The surface covered by the binder on putative septation protein SpoVG, from a Clostridiales bacterium, consisted mainly of strands and loops, with hydrophobic side chains bordered by polar and charged ones. The binder was a helical miniprotein of 77 residues. All structures and changes in binding were computed predictions, and none was measured experimentally.

Target sequence: MVITDVKVRRINSDSKMKAVVSITIDDMFVVHDIKIIDGINGLFVAMPSRKIGDSDYRDIAHPINSETRSYLQEVIFKAYQEQIAADQEAAEQVDVADEAL

Starting binder sequence: SSIYARIALLAMSTLVKVHPEKASLAFFYYEKIENMEKNGVSKKEVKKTLREILEKLAKDYPEIGEKIDELLKILDN

Folding the sequences together gives this model.
């Protein structure tokens, strides 16, 4: 199983829900609505889920072993950090241009 | 952030560390507290709801009960 694409669809800098992500597996299968959440001890991933009671949720797509979970999180976090760095670099270039005026 | 939102965040992080497959539930609980405060719900009602969440987590996930009990003590100060 290879994650062949990651799209960071929404970034929320002012929220603990930092991003919504889509992944493509083997160029064949897509999973939408993966969330990146900022916990106290670092980022973690919430898989797309369905409410099955007043206070319960079931993941509708998820890794079934720790190795696959670690792989999925590593690829997603890398894509997220790259998007953040790109956005910061763009913002710095705008700030430099503004200061030159 | 409020003390209640910080306690909810600690509870979420504690649950996910032990049960990463419960990330959606953990975030649902945190978001519930955050939304109550954003909507102007009284501190008394927010505290009551957070206590109910912590008690349910300690019941449903005994392996994090000691950590949850620490959070309950902080809530009751």
């Amino acid at each position: 199983m290879v994650i062949t694409d990651v799209k960071v669809r929404r970034i929320n800098s002012d929220s603990k829900m930092k991003a919504v992500v889509s992944i493509t597996i083997d160029d064949m299968f897509v999973v939408h609505d993966i969330k990146i959440i900022d916990g106290i001890n670092g980022l973690f991933v919430a898989m797309p889920s369905r409410k099955i009671g007043d206070s319960d949720y079931r993941d509708i797509a998820h890794p079934i072993n720790s190795e696959t979970r670690s792989y999925l999180q590593e690829v997603i976090f890398k894509a997220y950090q790259e998007q953040i760095a790109a956005d910061q670099e763009a913002a710095e270039q705008v700030d430099v241009a503004d200061e030159a005026l | 952030s409020s003390i209640y939102a910080r306690i909810a965040l600690l509870a979420m992080s504690t649950l996910v560390k032990v049960h990463p497959e419960k990330a959606s539930l953990a975030f649902f609980y945190y978001e519930k507290i955050e939304n109550m405060e954003k909507n102007g719900v009284s501190k008394k009602e927010v505290k009551k709801t957070l206590r109910e969440i912590l008690e349910k987590l300690a019941k449903d996930y005994p392996e994090i009960g000691e950590k949850i009990d620490e959070l309950l003590k902080i809530l009751d100060n």

In the binder's first helix, L9 lay against target K16 and I40, L10 against I40, M12 against I37 and F44, and V16 against F44, while S13 hydrogen-bonded to the I40 backbone. Binder P20, in the following loop, met target R69. The second helix, from A23 to Y30, covered target residues including K16, I37, F44, A46 and Y57. Each mutant was made from, and compared with, the best design up to that point, termed the parent sequence.

V16T/Y30D made predicted binding much weaker. Binder V16 had rested on target F44 and binder Y30 on target K16, and the mutant could not be placed reliably. Both edits reduced nonpolar surface at the interface, although their effects were not separated.

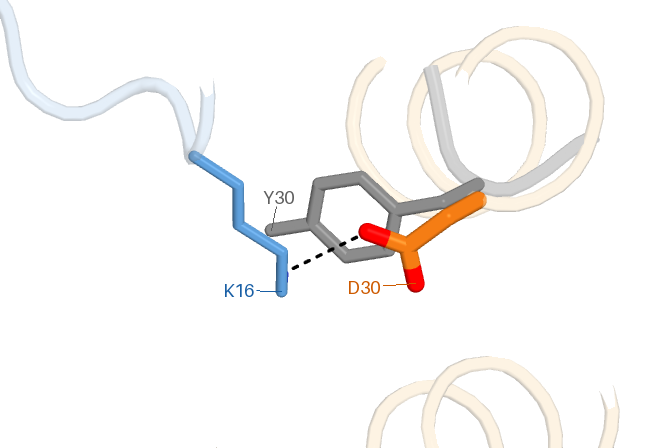
Y30D is shown beside target K16, with the old side chain in gray, the new one in orange and the target in blue. Only one of the repeated predictions is pictured each time, with dashes for its possible hydrogen bonds; the description keeps to bonds found in a majority of the models.

E21R/F27L left predicted binding about the same. In the binder's loop, R21 gained packing and a hydrogen bond with target H62, whereas the smaller L27 kept target I37 but lost K16 and M17. The gain and the loss may have offset each other.

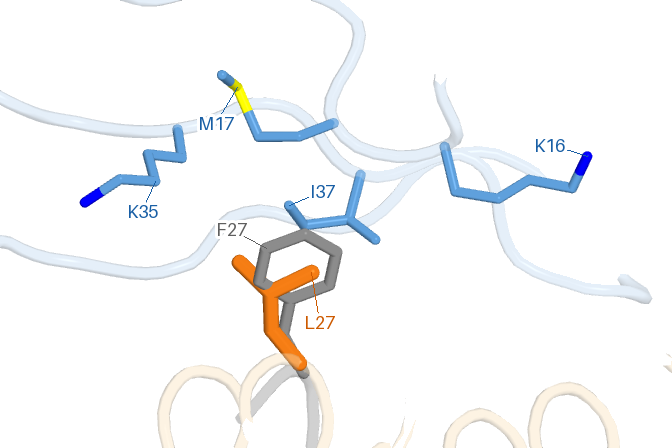
F27L is shown with target K16, M17, K35 and I37.

S13L/V16K/E21N/F28L came out far behind in the prediction, with no dependable binding mode. The edits removed the hydroxyl bonded to target I40, put a charge where valine had met target F44, and took an aromatic ring away from target Y57. Any of these could have contributed.

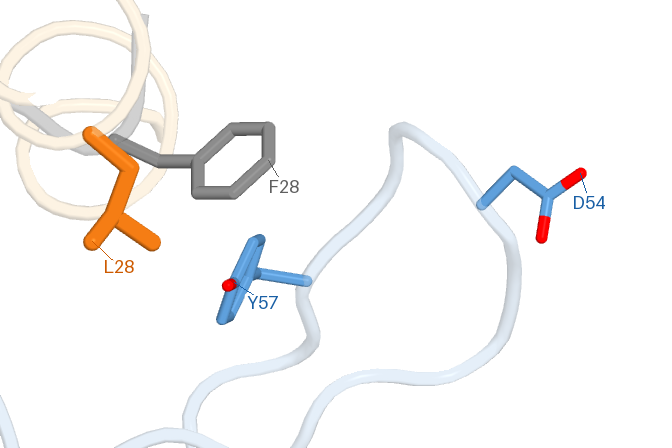
F28L is overlaid on the parent's pose near target D54 and Y57.

S13L/K56Q was also predicted to impair binding severely, and its placement was uncertain. Binder K56, in the third helix, had only grazed target S55, so S13L was the likelier cause. A leucine side chain cannot hydrogen-bond and may have crowded the target loop around I40.

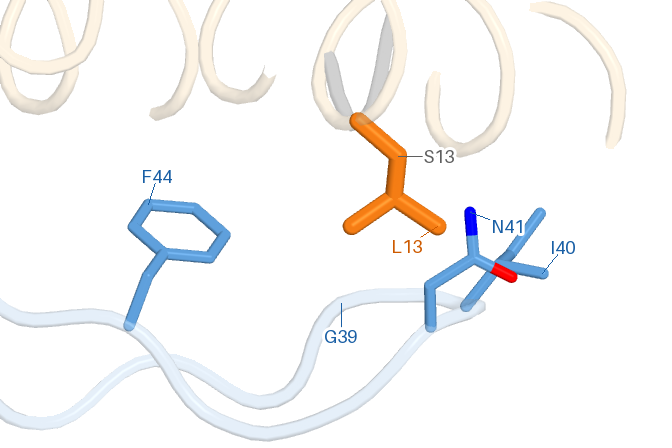
S13L is overlaid on the parent's pose beside target G39, I40, N41 and F44.

With P20D/F27M, predicted binding was far weaker. No well-defined complex remained after replacing the rigid proline against target R69 and the ring against target K16, M17 and I37. Which loss mattered more was unresolved.

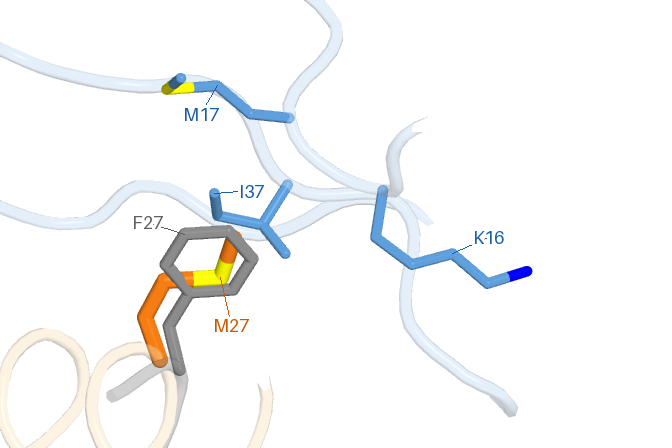
F27M is shown with target K16, M17 and I37.

V16T/E21Y fell far behind in the prediction and had no settled position on the target. Binder E21 had made only marginal contact with target D59 and R69. This second setback involving V16T suggested that a hydroxyl was poorly suited to target F44, though the edit was never tested alone.

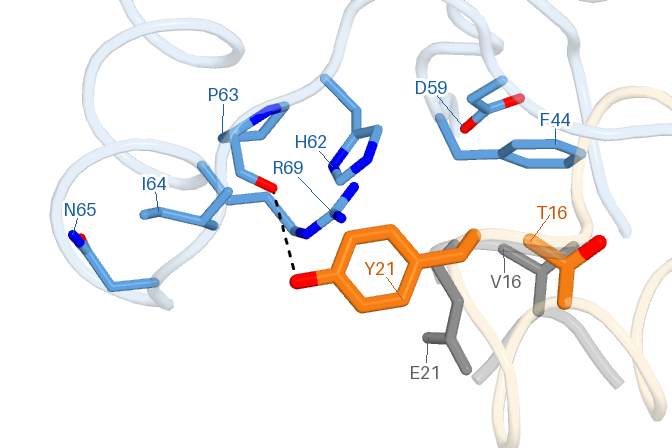
E21Y and V16T are shown with target residues including F44, D59, H62 and R69.

The single edit Y30W was predicted to impair binding. Tyrosine had lain along target K16, and the bulkier indole may have fitted less well there, but the modelled complex was too uncertain to show how.

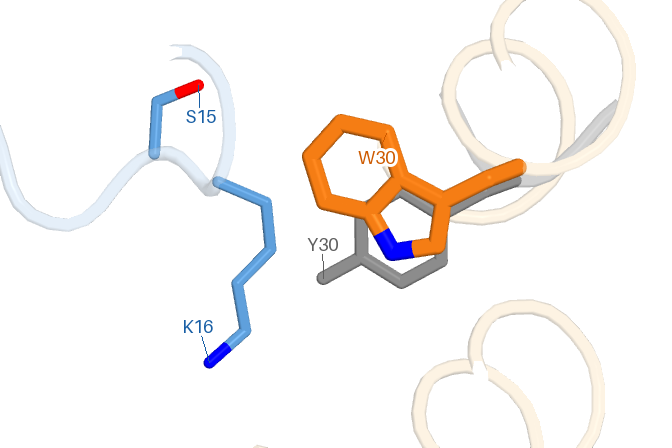
Y30W is shown next to target S15 and K16.

V16A/Y29L came out roughly level with the parent sequence in the prediction. Binder A16 still reached target F44, while L29 gave up the tyrosine's contact with target S55. A small nonpolar residue thus appeared sufficient at position 16, and the ring at position 29 seemed dispensable.

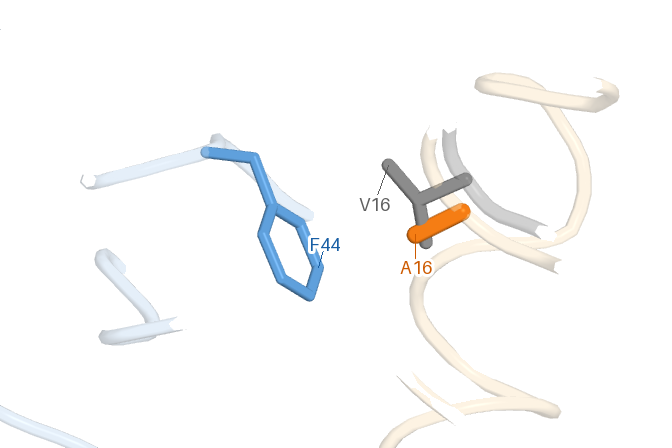
V16A is shown beside target F44.

For L10I/V16I/E21A/F27M, predicted binding was much weaker, and no reliable arrangement emerged. The binder residues facing target I40, F44 and I37 all stayed hydrophobic, suggesting that shape mattered as well as polarity. No individual edit could be blamed.

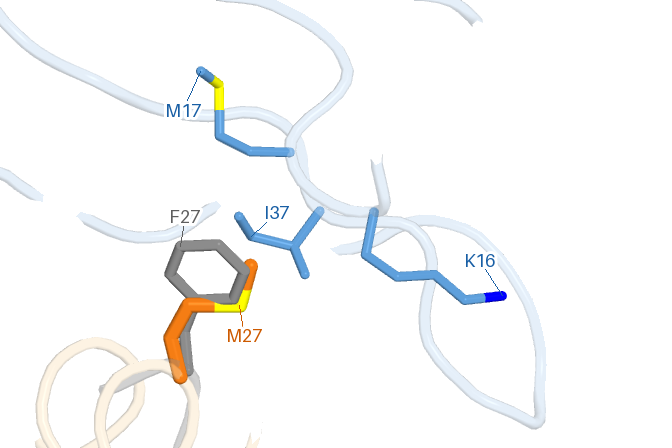
F27M is drawn alongside target K16, M17 and I37.

F27E alone was predicted to impair binding greatly, leaving the binder without a defined placement. A carboxylate was probably a poor substitute for the ring that had covered target M17 and I37, even with the positive target K16 nearby. The earlier tolerance of leucine fitted this reading.

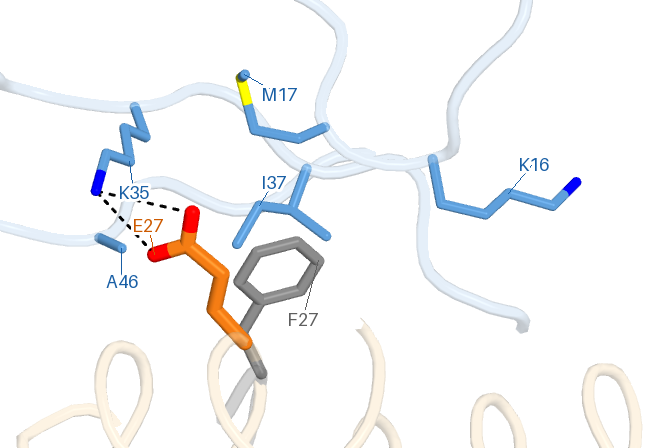
F27E is shown with target K16, M17, K35, I37 and A46.

V16M/K22H came out far behind in the prediction, and its contacts could not be assigned. Binder K22 had only brushed target D56, so the longer methionine may have overfilled the space beside target F44, although loss of the lysine's charge could also have contributed.

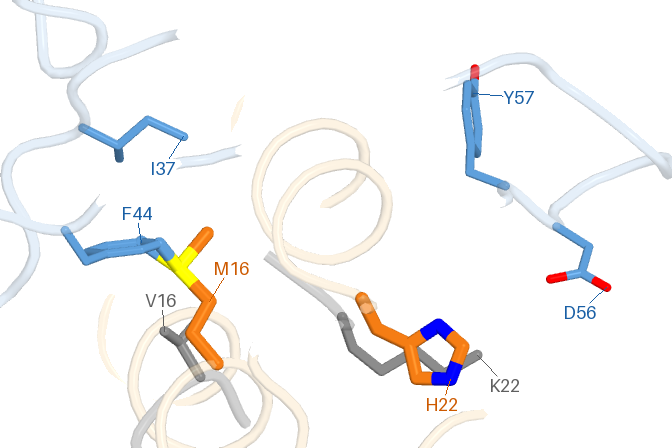
V16M and K22H are shown with target I37, F44, D56 and Y57.

Predicted binding was also much weaker for L9M/P20Q/A23I/S24W, which gave no trustworthy complex. Binder A23 had sat against target F44 and A46, and binder S24 had hydrogen-bonded to target S49 and the M47 backbone. Enlarging these small residues plausibly obstructed close approach, but the accompanying edits could not be excluded.

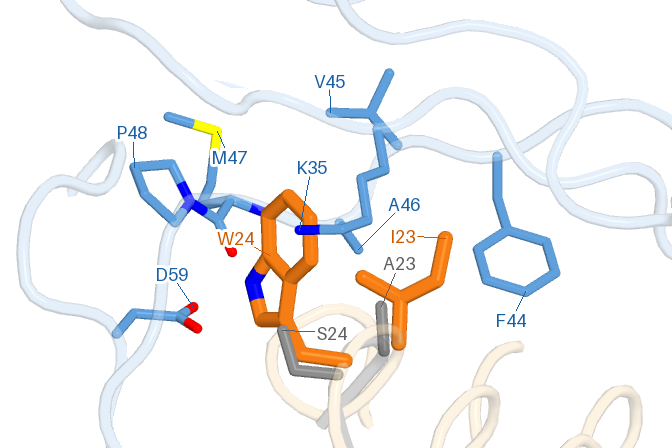
S24W and A23I are overlaid on the parent's pose near target residues including F44, A46, M47 and D59.

L9T made little difference to predicted binding. Threonine retained the leucine's contacts with target K16 and I40, indicating that this position did not require a large hydrophobic side chain.

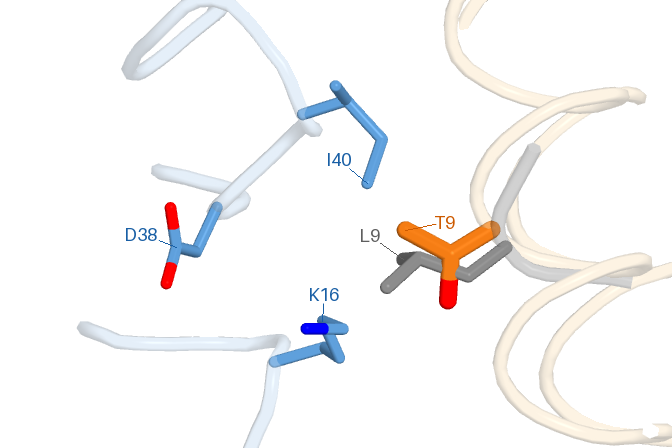
L9T is shown with target K16, D38 and I40.

K17P was predicted to improve binding, and this mutant became the parent sequence. Neither lysine nor proline touched the target consistently, so the contacts did not explain the gain. Proline may have influenced how the end of the first helix turned into the loop.

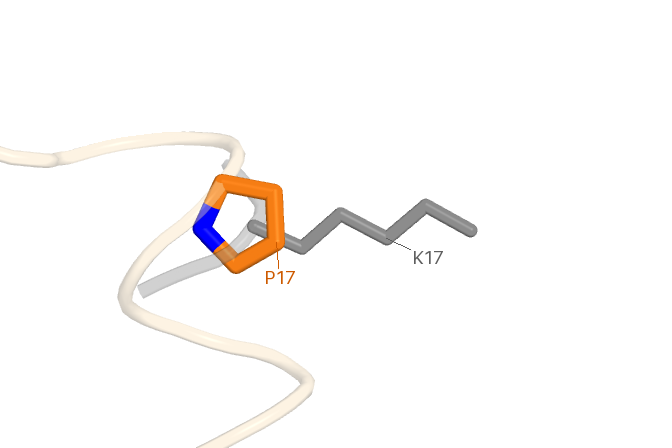
K17P is shown with no target residue close enough to be drawn.

L9V/Y30W came out behind the new parent sequence in the prediction. Binder V9 kept target I40 but lost K16, while W30 spread across target K16, I37 and D38. Binder E31 and E34 also engaged target K16, the latter through a salt bridge, but binder M12 and S13 lost their packing against target I37 and I40, respectively. The added contacts apparently did not compensate, in keeping with the result for Y30W alone.

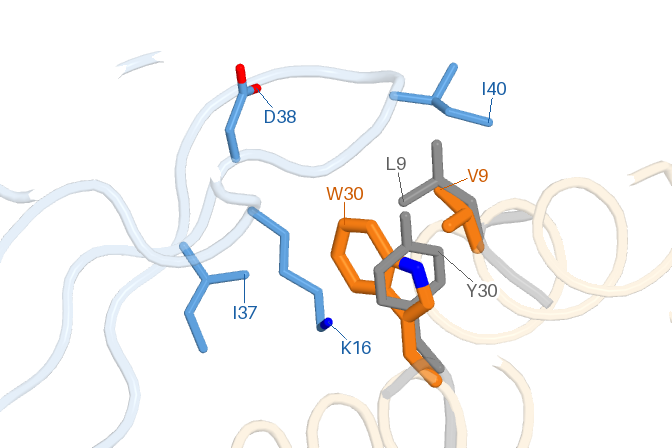
Y30W and L9V are shown with target K16, I37, D38 and I40.

Predicted binding was essentially unchanged by Y30F/K56R. Binder F30 stayed against target K16, suggesting that the tyrosine hydroxyl was unnecessary. Binder R56 added a hydrogen bond to the existing contact with target S55, without evident benefit, and neither edit was retained.

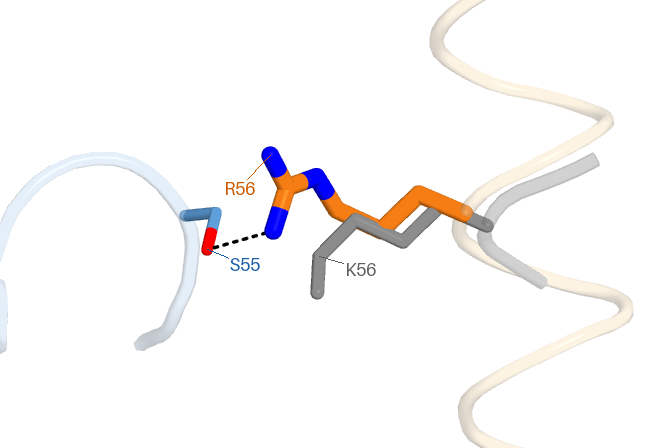
K56R is shown beside target S55.

L9D/S13G made predicted binding much stronger, and both edits joined K17P in the parent sequence. Binder D9 remained against target K16 and I40, adding a salt bridge to the lysine and a hydrogen bond to the I40 backbone. Binder G13 gave up the serine's contacts with I40 and hydrogen-bonded through its backbone to target N41, while binder M12 lost target I37. Aspartate probably complemented the lysine's charge while glycine made room for the target loop, but neither edit was tested separately.

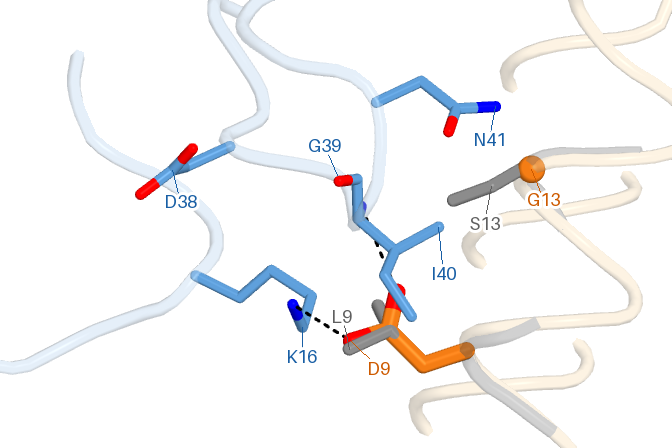
L9D and S13G are shown with target K16, D38, G39, I40 and N41.

R6K/E21D/F28H/D60E came out ahead in the prediction and was carried forward. Binder H28 preserved ring packing against target Y57 and added a hydrogen bond to target S49. Binder S24 switched its hydrogen bond from target S49 to D59, binder Y29 gained contact with target S55, and a salt bridge between binder K22 and target D56 was lost. Binder positions 6 and 60 had no persistent target contact and position 21 remained marginal, making F28H the most plausible, though unproven, contributor.

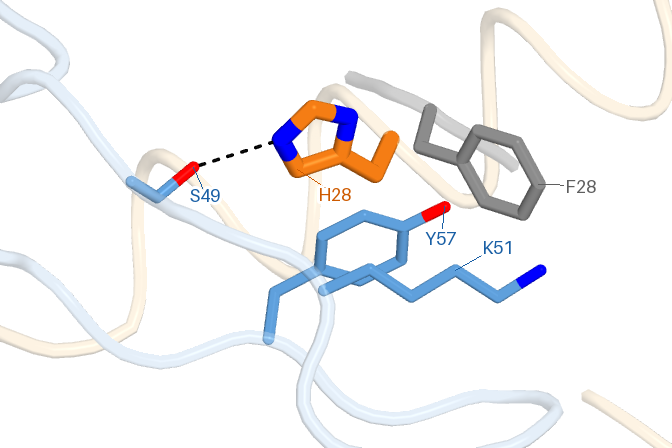
F28H is shown with target S49, K51 and Y57.

The best design overall carried R6K/L9D/S13G/K17P/E21D/F28H/D60E. Its interface was modelled with confidence, and its predicted binding was much stronger than that of the starting design.

Final binder sequence: SSIYAKIADLAMGTLVPVHPDKASLAFHYYEKIENMEKNGVSKKEVKKTLREILEKLAKEYPEIGEKIDELLKILDN

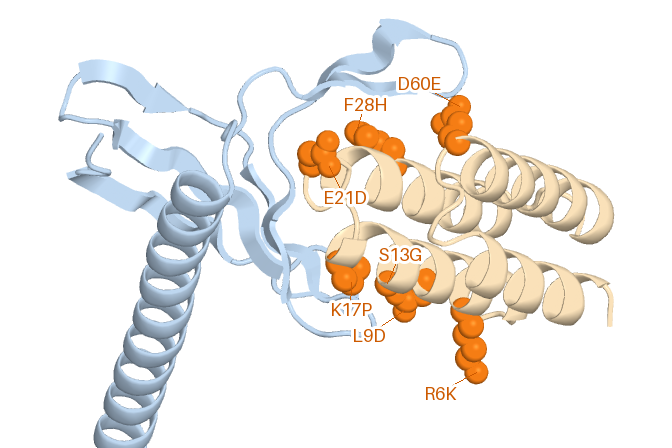
The whole final complex is shown with the target in pale blue, the binder in pale orange and the side chains that differ from the start as orange spheres.

Taken together, the predictions favored a closely fitted nonpolar center flanked by specific polar contacts. Binder L10, M12, V16, A23 and F27 covered target I37, I40, F44 and A46, with alanine tolerated at position 16 and leucine at 27. Around them, the preferred binder residues were aspartate at 9 paired with glycine at 13, facing target K16, I40 and N41; serine at 24, bonded to target M47 and D59; histidine at 28, meeting target S49 and Y57; and tyrosine or phenylalanine at 30, against target K16. Proline at binder position 17 helped without a steady contact. The clearest choices to avoid were glutamate at 27 and tryptophan at 30. On the less direct evidence of combined edits, the predictions also disfavored leucine at 13, polar or larger residues at 16, bulky ones at 23 and 24, and methionine at 27.